# Varying a minibinder against PH0010

The target was protein PH0010 from Pyrococcus horikoshii, possibly a single domain of it. Its site combined a helical surface rich in acidic residues and tryptophans with neighbouring loops and strands.

Target sequence: MVFKIKDEWGEFLVRLARRAIEEYLKTGKEIEPPKDTPPELWEKMGVFVTLNRYNVPPQTALRGCIGFPTPIYPLVEATIKAAIYSAVDDPRFPPVKLEEMDNLVVEVSVLTPPELIEGPPEERPRKIKVGRDGLIVEKGIYSGLLLPQVPVEWGWDEEEFLAETCWKAGLPPDCWLDEDTKVYKFTAEIFEEEYPRGPIKRKPLV

Starting binder, 88 residues: NRIRREIEEIKRKIRNAIMRGIELAKEGKRDSEEYKRTYAEYLKLWGQLIVKLVELAVSYGYDKEDLVKFAIEHFQSVESDFHFLFRR

Computed backbone of the complex, before any changes:
Amino acid sequence: MVFKIKDEWGEFLVRLARRAIEEYLKTGKEIEPPKDTPPELWEKMGVFVTLNRYNVPPQTALRGCIGFPTPIYPLVEATIKAAIYSAVDDPRFPPVKLEEMDNLVVEVSVLTPPELIEGPPEERPRKIKVGRDGLIVEKGIYSGLLLPQVPVEWGWDEEEFLAETCWKAGLPPDCWLDEDTKVYKFTAEIFEEEYPRGPIKRKPLV
Amino acid sequence: NRIRREIEEIKRKIRNAIMRGIELAKEGKRDSEEYKRTYAEYLKLWGQLIVKLVELAVSYGYDKEDLVKFAIEHFQSVESDFHFLFRR
Repeated sequence: MVFKIKDEWGEFLVRLARRAIEEYLKTGKEIEPPKDTPPELWEKMGVFVTLNRYNVPPQTALRGCIGFPTPIYPLVEATIKAAIYSAVDDPRFPPVKLEEMDNLVVEVSVLTPPELIEGPPEERPRKIKVGRDGLIVEKGIYSGLLLPQVPVEWGWDEEEFLAETCWKAGLPPDCWLDEDTKVYKFTAEIFEEEYPRGPIKRKPLV
Repeated sequence: NRIRREIEEIKRKIRNAIMRGIELAKEGKRDSEEYKRTYAEYLKLWGQLIVKLVELAVSYGYDKEDLVKFAIEHFQSVESDFHFLFRR
């Protein structure tokens, strides 16, 4: 394990994400990081904010999910931006309305820096673990990312996970067999509301 | 329940199509008609899966109008024209 987010920092980020969305929906303005922000959350880290419909099967729950997979912003700032984008700027979905937030669960995934998977392409499945890793596939202008919880939720094995990440990138499912296709892995520490506005818990992947 | 069993069967068929496509790629047959048919079947199966996921969402009370949006958005995700997930 390369890094670890304390439970209280994860709770801070999830509550911050919800507040950022709701203040934006009320006022049209992006909030500033709170003055009581733990200093550690100013480190640059990758993050995704996911909004899920409550009390439905995971495959039908997604309401919005935007993030910054590379650490280009301090984590606290990235979380605010990703939260707002997930609510109002995910092109797959109409913008969230404020009253809808009562039926959504907020999830924050803090990402480790992506690591290039080296070695012969045919060995890539053996260097990945469903229930631990997320994947990024890149080839030329095409790229795609799947978070670590996705293959667990879908019941995929490692080859299916690779194939579906390729397809997510707009590439043939077998593109990971090509030497010029780059495959990265990362891990995530995931924190979410147990129910809308409820207690924040660290989400186990398995 | 019947919808969930149908979903699992479609998922199994998708896995089989993926494995066949990988096998053909390893054999150097990406230009073959079988390879083209294999990934055409993969896409068709994903379309069928999306329809069943919509049916499942209806069983949880989702509105029919939302079902159209749901289906379009999930189909686009499978089609992978999604640079927007990396909006930076």

All structures and effects on binding described here were computed, and none was measured. Each round changed the baseline, the best binder so far.

## Round 1

Changing lysine 11 to arginine, glycine 21 to leucine and phenylalanine 86 to methionine gave a predicted loss. Binder Arg11 kept lysine's contacts with target Trp154, which Met86 also reached as the pose shifted. Binder Leu21 met target Pro173, but binder Trp46 stopped packing against target Trp154. The changes were dropped.

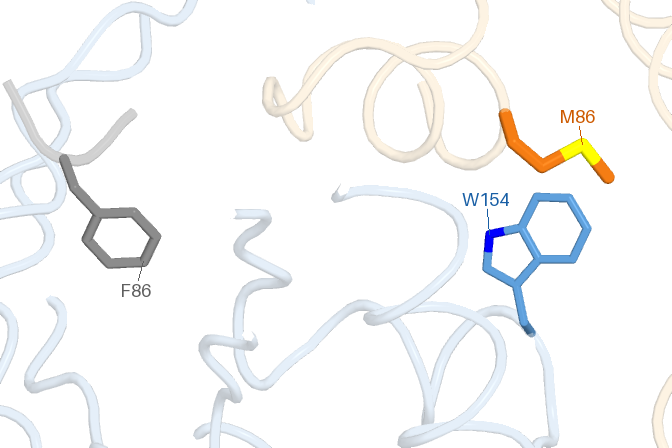
Phenylalanine 86 to methionine near target Trp154, with the old binder overlaid on the new pose (old side chain gray, new orange, target blue). These views use one predicted model apiece and draw its polar contacts as dashes; the discussion ignores those that don't recur across predictions.

## Round 2

Glycine 21 to leucine, tryptophan 46 to lysine and phenylalanine 86 to methionine produced a predicted gain and were carried forward. In the binder's second helix, Lys46 replaced tryptophan's hydrogen bond to target Glu164 with a salt bridge and lay against target Trp167. Binder Leu21 again met target Pro173, while Met86 settled by target Phe48 and Leu145 in a shifted pose. Since round 1 shared those two changes, the difference probably came from adding Lys46, keeping Lys11, or both.

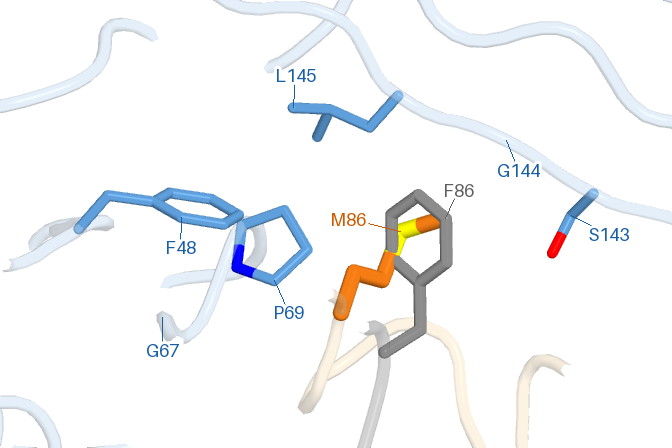
Phenylalanine 86 to methionine among target Phe48, Pro69, Gly144 and Leu145.

## Round 3

Arginine 30 to asparagine, alanine 57 to threonine and arginine 88 to tyrosine brought a predicted loss and were discarded. Binder loop residue 30 gave up salt bridges to target Asp174 and Asp178. The binder's last residue lost its bridge to target Glu153 and moved toward target Phe68 and Tyr85. Losing these charge pairs plausibly outweighed binder Thr57's new hydrogen bond to target Thr60.

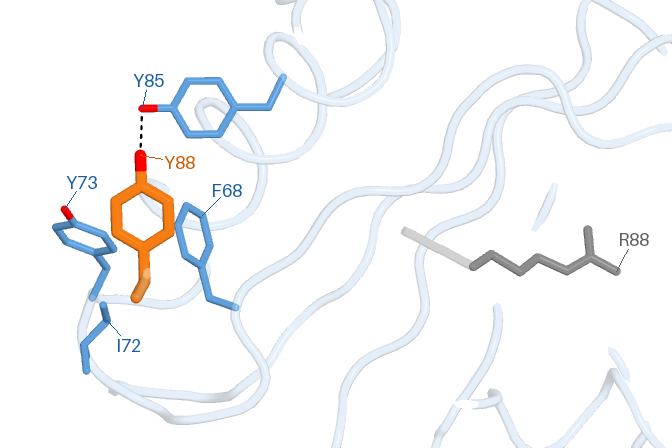
Arginine 88 to tyrosine by target Phe68, Ile72, Tyr73 and Tyr85, old binder overlaid on the new pose.

## Round 4

With arginine 15 to lysine, lysine 46 to glutamine and methionine 86 to leucine, the prediction was about level, and the baseline stayed. Binder Lys15 preserved the salt bridges to target Asp157 and Glu160, and Leu86 still touched target Phe48. Binder Gln46 hydrogen-bonded to target Glu164, suggesting that a neutral polar partner could also serve there.

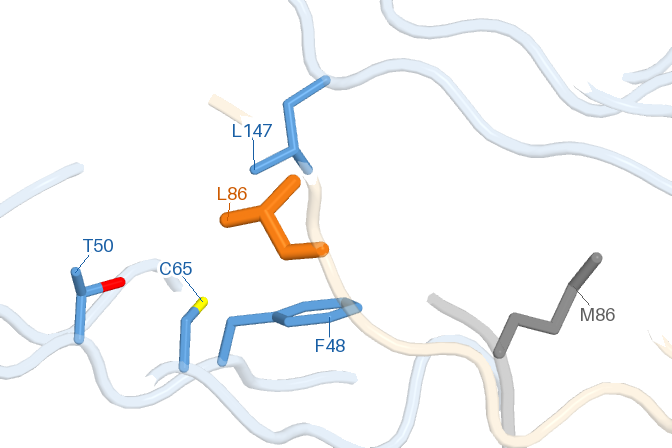
Methionine 86 to leucine by target Phe48, Cys65 and Leu147, old binder overlaid on the new pose.

## Round 5

Arginine 4 to glutamate, valine 78 to methionine and phenylalanine 84 to proline yielded a predicted gain and entered the baseline. Binder positions 4 and 78 only grazed the target before and after, and loop residue 84 lost its contact with target Phe68. The contacts did not explain the gain.

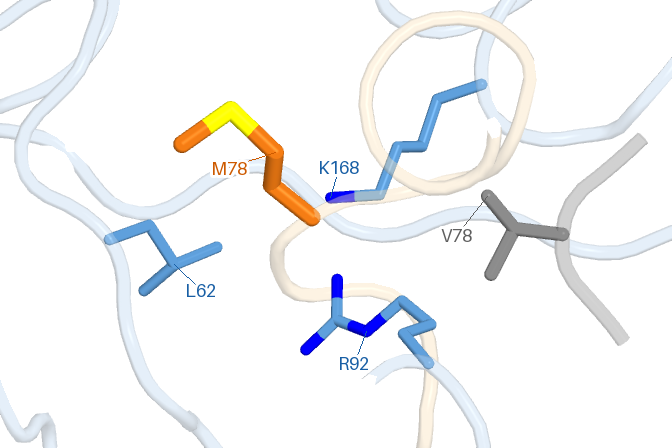
Valine 78 to methionine with target Leu62, Arg92 and Lys168, old binder overlaid on the new pose.

## Round 6

Phenylalanine 70 to leucine, glutamate 73 to leucine and phenylalanine 75 to valine made little predicted difference and were not kept. All lay in the binder's third helix. Leu70 picked up target Phe93 and Pro94, Leu73 stayed against target Arg92, and Val75 had no lasting contact. The added hydrophobic packing brought no evident net benefit.

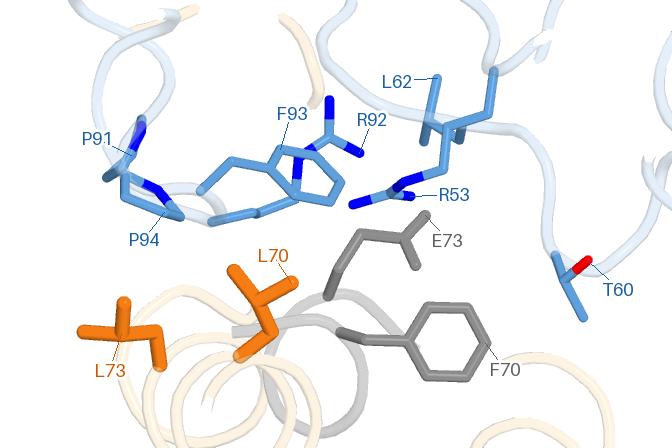
Phenylalanine 70 to leucine and glutamate 73 to leucine near target Arg92, Phe93 and Pro94.

## Round 7

Changing phenylalanine 70 to asparagine, methionine 78 to aspartate and glutamate 79 to tryptophan left the prediction about even, so the baseline held. Binder Asn70 reached target Phe93, Asp78 remained peripheral, and Trp79 bonded to target Ser143 through its own backbone. These third-helix positions appeared to tolerate very different side chains.

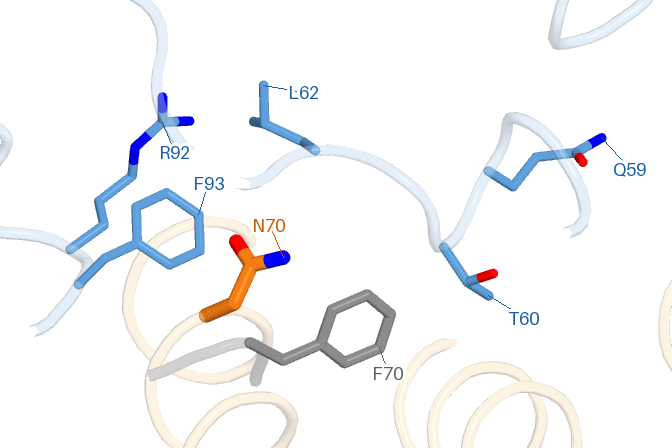
Phenylalanine 70 to asparagine near target Gln59, Arg92 and Phe93.

## Round 8

Alanine 57 to threonine, tyrosine 62 to leucine and histidine 83 to valine were predicted to be roughly neutral and were set aside. Binder Leu62 kept target Val56 but lost Arg53 and Thr60. Binder Val83 retained a backbone-to-backbone hydrogen bond with target Gly67, which needs no particular side chain. Tolerance of binder Thr57 here pointed toward the arginine replacements as the problem in round 3.

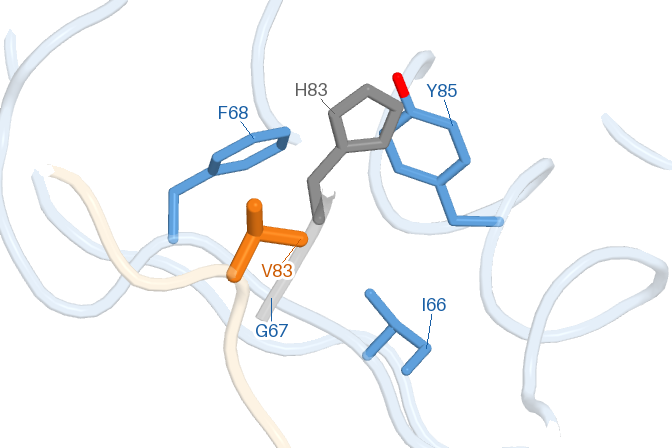
Histidine 83 to valine beside target Gly67, Phe68 and Tyr85.

## Round 9

Lysine 46 to arginine, serine 77 to aspartate and methionine 86 to leucine gave no clear predicted gain or loss. Binder Arg46 reproduced lysine's contacts with target Glu164 and Trp167, as suited another long, positive side chain. Binder Asp77 loosened its contact with target Lys168, while Leu86 added a backbone bond to target Gly67. The baseline was retained.

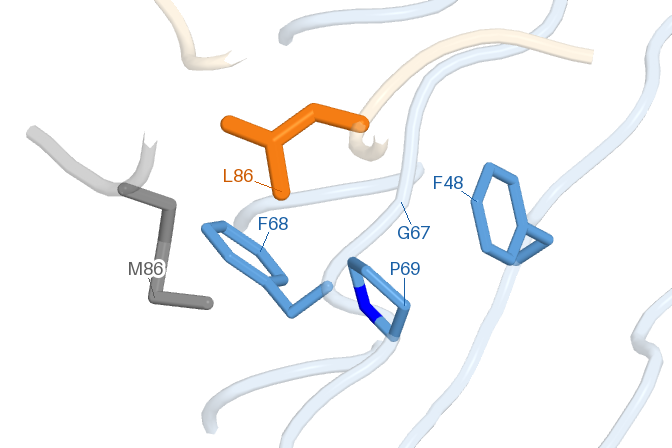
Methionine 86 to leucine by target Gly67, Phe68 and Pro69, old binder overlaid on the new pose.

## Round 10

After tyrosine 42 to methionine, tyrosine 62 to leucine and histidine 83 to tryptophan, the prediction hardly moved, and none was adopted. Binder Met42 covered target Trp167 and Pro173 as tyrosine had, suggesting that a ring was unnecessary. Binder Trp83 traded the backbone bond to target Gly67 for packing around target Pro69 and Ile136 and a hydrogen bond to Ser143.

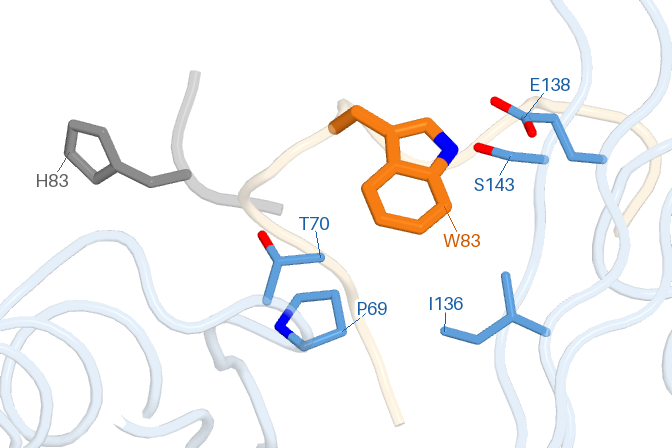
Histidine 83 to tryptophan by target Pro69, Ile136 and Ser143, old binder overlaid on the new pose.

## Round 11

Tyrosine 42 to histidine, methionine 78 to phenylalanine and glutamate 79 to lysine led to a predicted gain and formed the new baseline. Binder His42 kept target Trp167 but released Pro173, and neither binder Phe78 nor Lys79 held a steady contact. Elsewhere, binder Ile22 gained packing against target Asp174. These small differences left the gain unexplained.

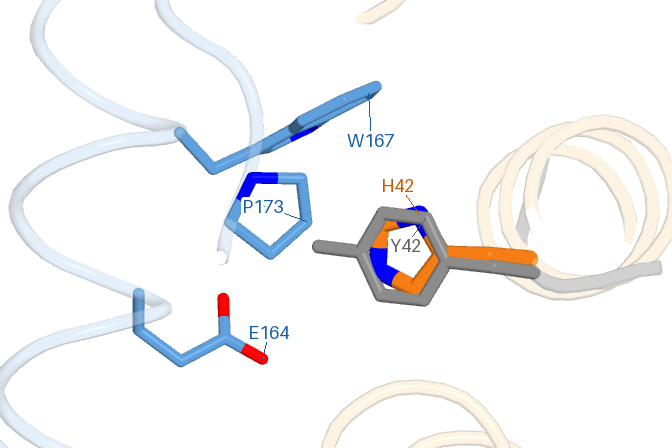
Tyrosine 42 to histidine near target Glu164, Trp167 and Pro173.

## Round 12

Glutamate 4 to glutamine, arginine 30 to leucine and tyrosine 60 to methionine resulted in a predicted loss and were dropped. Binder position 4 had little contact to lose, but nonpolar Leu30 could not reproduce arginine's salt bridges to target Asp174 and Asp178, echoing round 3. Binder Met60 kept target Pro57 but lost Val56. Either deficit could have contributed.

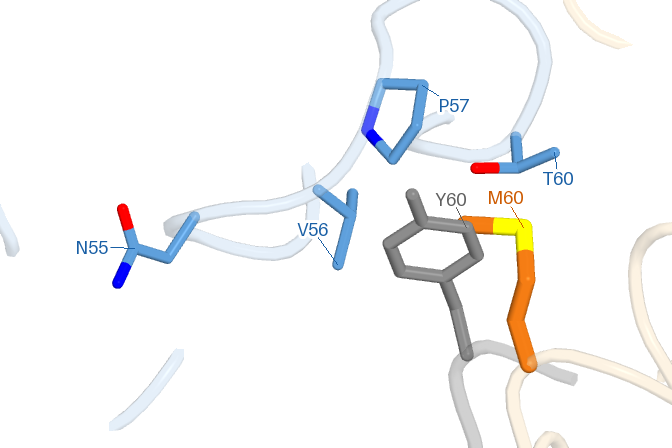
Tyrosine 60 to methionine beside target Val56, Pro57 and Thr60.

## Round 13

For tyrosine 60 to arginine, leucine 85 to phenylalanine and arginine 87 to asparagine, the outcome was a predicted loss. Binder position 60 again lost target Val56. In the binder's tail, Phe85 found target Ile136 and Leu145, while residue 87 left the like-charged target Arg92 but gave up its backbone bond to target Lys168. The new packing apparently did not compensate, and the baseline stood.

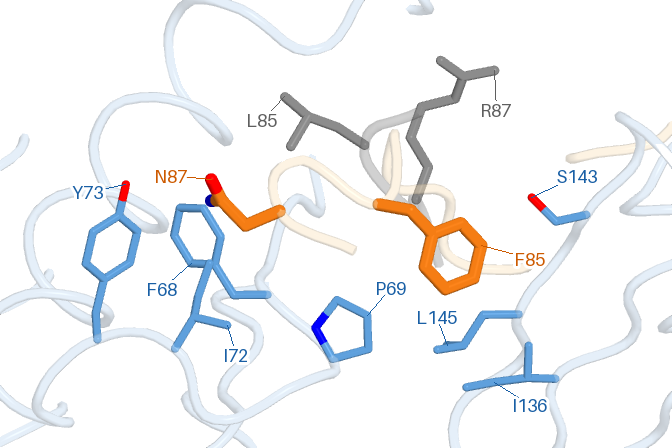
Leucine 85 to phenylalanine and arginine 87 to asparagine among target Phe68, Ile72, Ile136 and Leu145.

## Round 14

Glutamate 4 to tyrosine, arginine 15 to asparagine and methionine 86 to tyrosine roughly matched the baseline in the prediction and did not replace it. Binder Asn15 exchanged salt bridges with target Asp157 and Glu160 for a hydrogen bond to the latter. Those bridges were perhaps dispensable, or offset by binder Tyr4 meeting target Pro57 and Tyr86 meeting target Ile72.

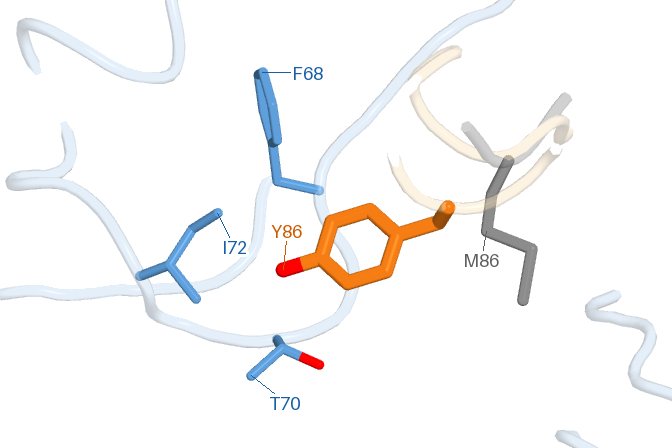
Methionine 86 to tyrosine by target Phe68, Thr70 and Ile72, old binder overlaid on the new pose.

## Round 15

Leucine 21 to histidine, leucine 53 to histidine and glutamate 73 to tyrosine gave a large predicted loss and were discarded. Each new side chain touched more of the target, but the pose shifted and binder Lys11 lost its hydrogen bond to target Trp154. Polar histidines may have been poor substitutes for leucines against the nonpolar rings of target Pro173 and Trp154, although no change was tested alone.

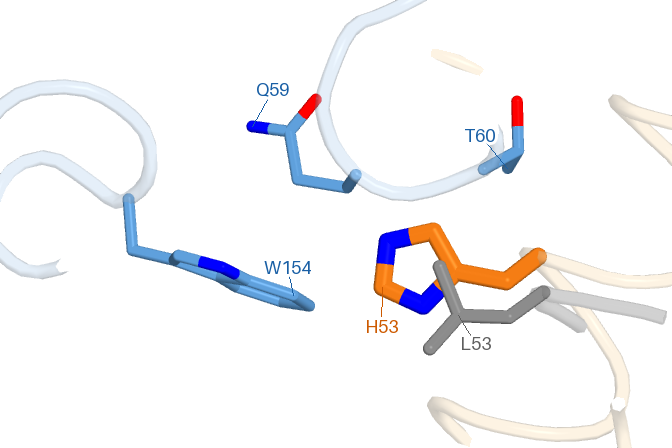
Leucine 53 to histidine beside target Gln59, Thr60 and Trp154.

## Round 16

Changing lysine 11 to arginine, lysine 46 to methionine and aspartate 66 to leucine ended in a predicted loss, leaving the baseline in place. Binder Met46 still lay against target Trp167 but could not pair with Glu164, a likely cost. Binder Leu66 moved from target Pro94 to Arg92. As in round 1, binder Arg11 kept its contacts yet accompanied a loss.

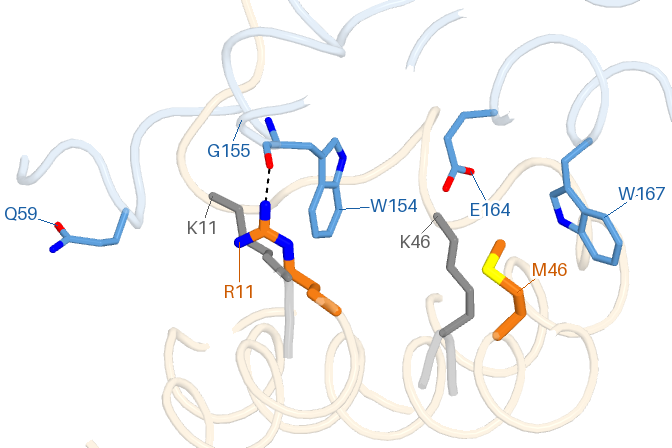
Lysine 11 to arginine and lysine 46 to methionine with target Trp154, Glu164 and Trp167.

## Round 17

Lysine 46 to glutamate, tyrosine 60 to arginine and arginine 87 to lysine produced a large predicted loss and were not kept. Binder Glu46 put a negative charge beside target Glu164, probably turning attraction into repulsion. Binder Arg60 also lost target Val56, and Lys87 merely brushed target Ser143, so the charge reversal could not be assigned the whole effect.

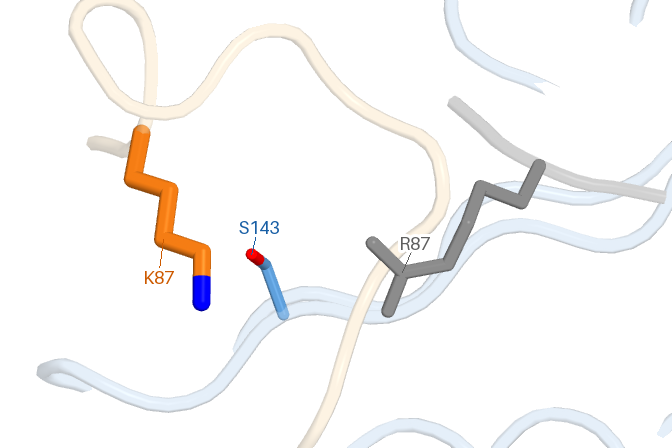
Arginine 87 to lysine near target Ser143, old binder overlaid on the new pose.

## The resulting design

The round 11 design was the best overall, a large predicted gain over the start. It carried Glu4, Leu21, His42, Lys46, Phe78, Lys79, Pro84 and Met86.

Final sequence: NRIEREIEEIKRKIRNAIMRLIELAKEGKRDSEEYKRTYAEHLKLKGQLIVKLVELAVSYGYDKEDLVKFAIEHFQSFKSDFHPLMRR

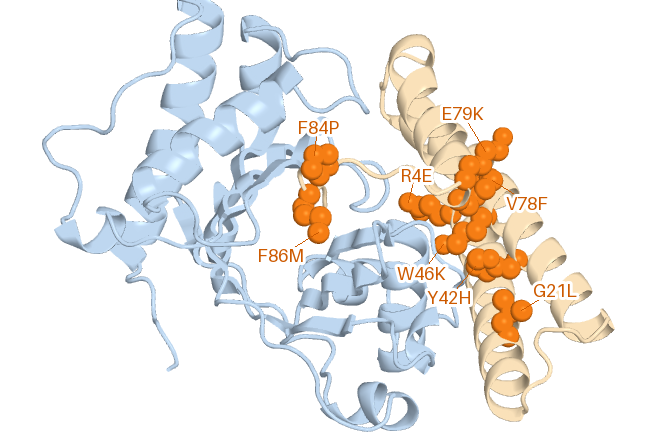
The whole final complex, target pale blue and binder pale orange, with side chains that differ from the start as orange spheres.

## What the predictions favored

The binder's first two helices and their connecting loop carried most of the interface, and the predictions favored complementing the target's acids there. Binder position 46 suited lysine, arginine or glutamine, each able to lie along target Trp167 while bonding to Glu164. Binder Arg30 was preferred opposite target Asp174 and Asp178, and Lys11 at the backbone of target Trp154. Binder position 15 accepted either a positive or a neutral polar side chain.

The favored packing placed binder Leu21 on target Pro173, Leu49 and Leu53 on target Trp154, and Tyr60 across target Val56 and Pro57. The binder's third helix and much of its tail tolerated variety, though replacing Arg87 or Arg88 always accompanied losses.

Because changes came in groups, these preferences remained inferences. The predictions argued against an acidic or purely nonpolar residue at binder position 46, histidines at 21 and 53, and removal of Arg30 or Tyr60. Extra contacts alone were no reliable sign of a predicted gain.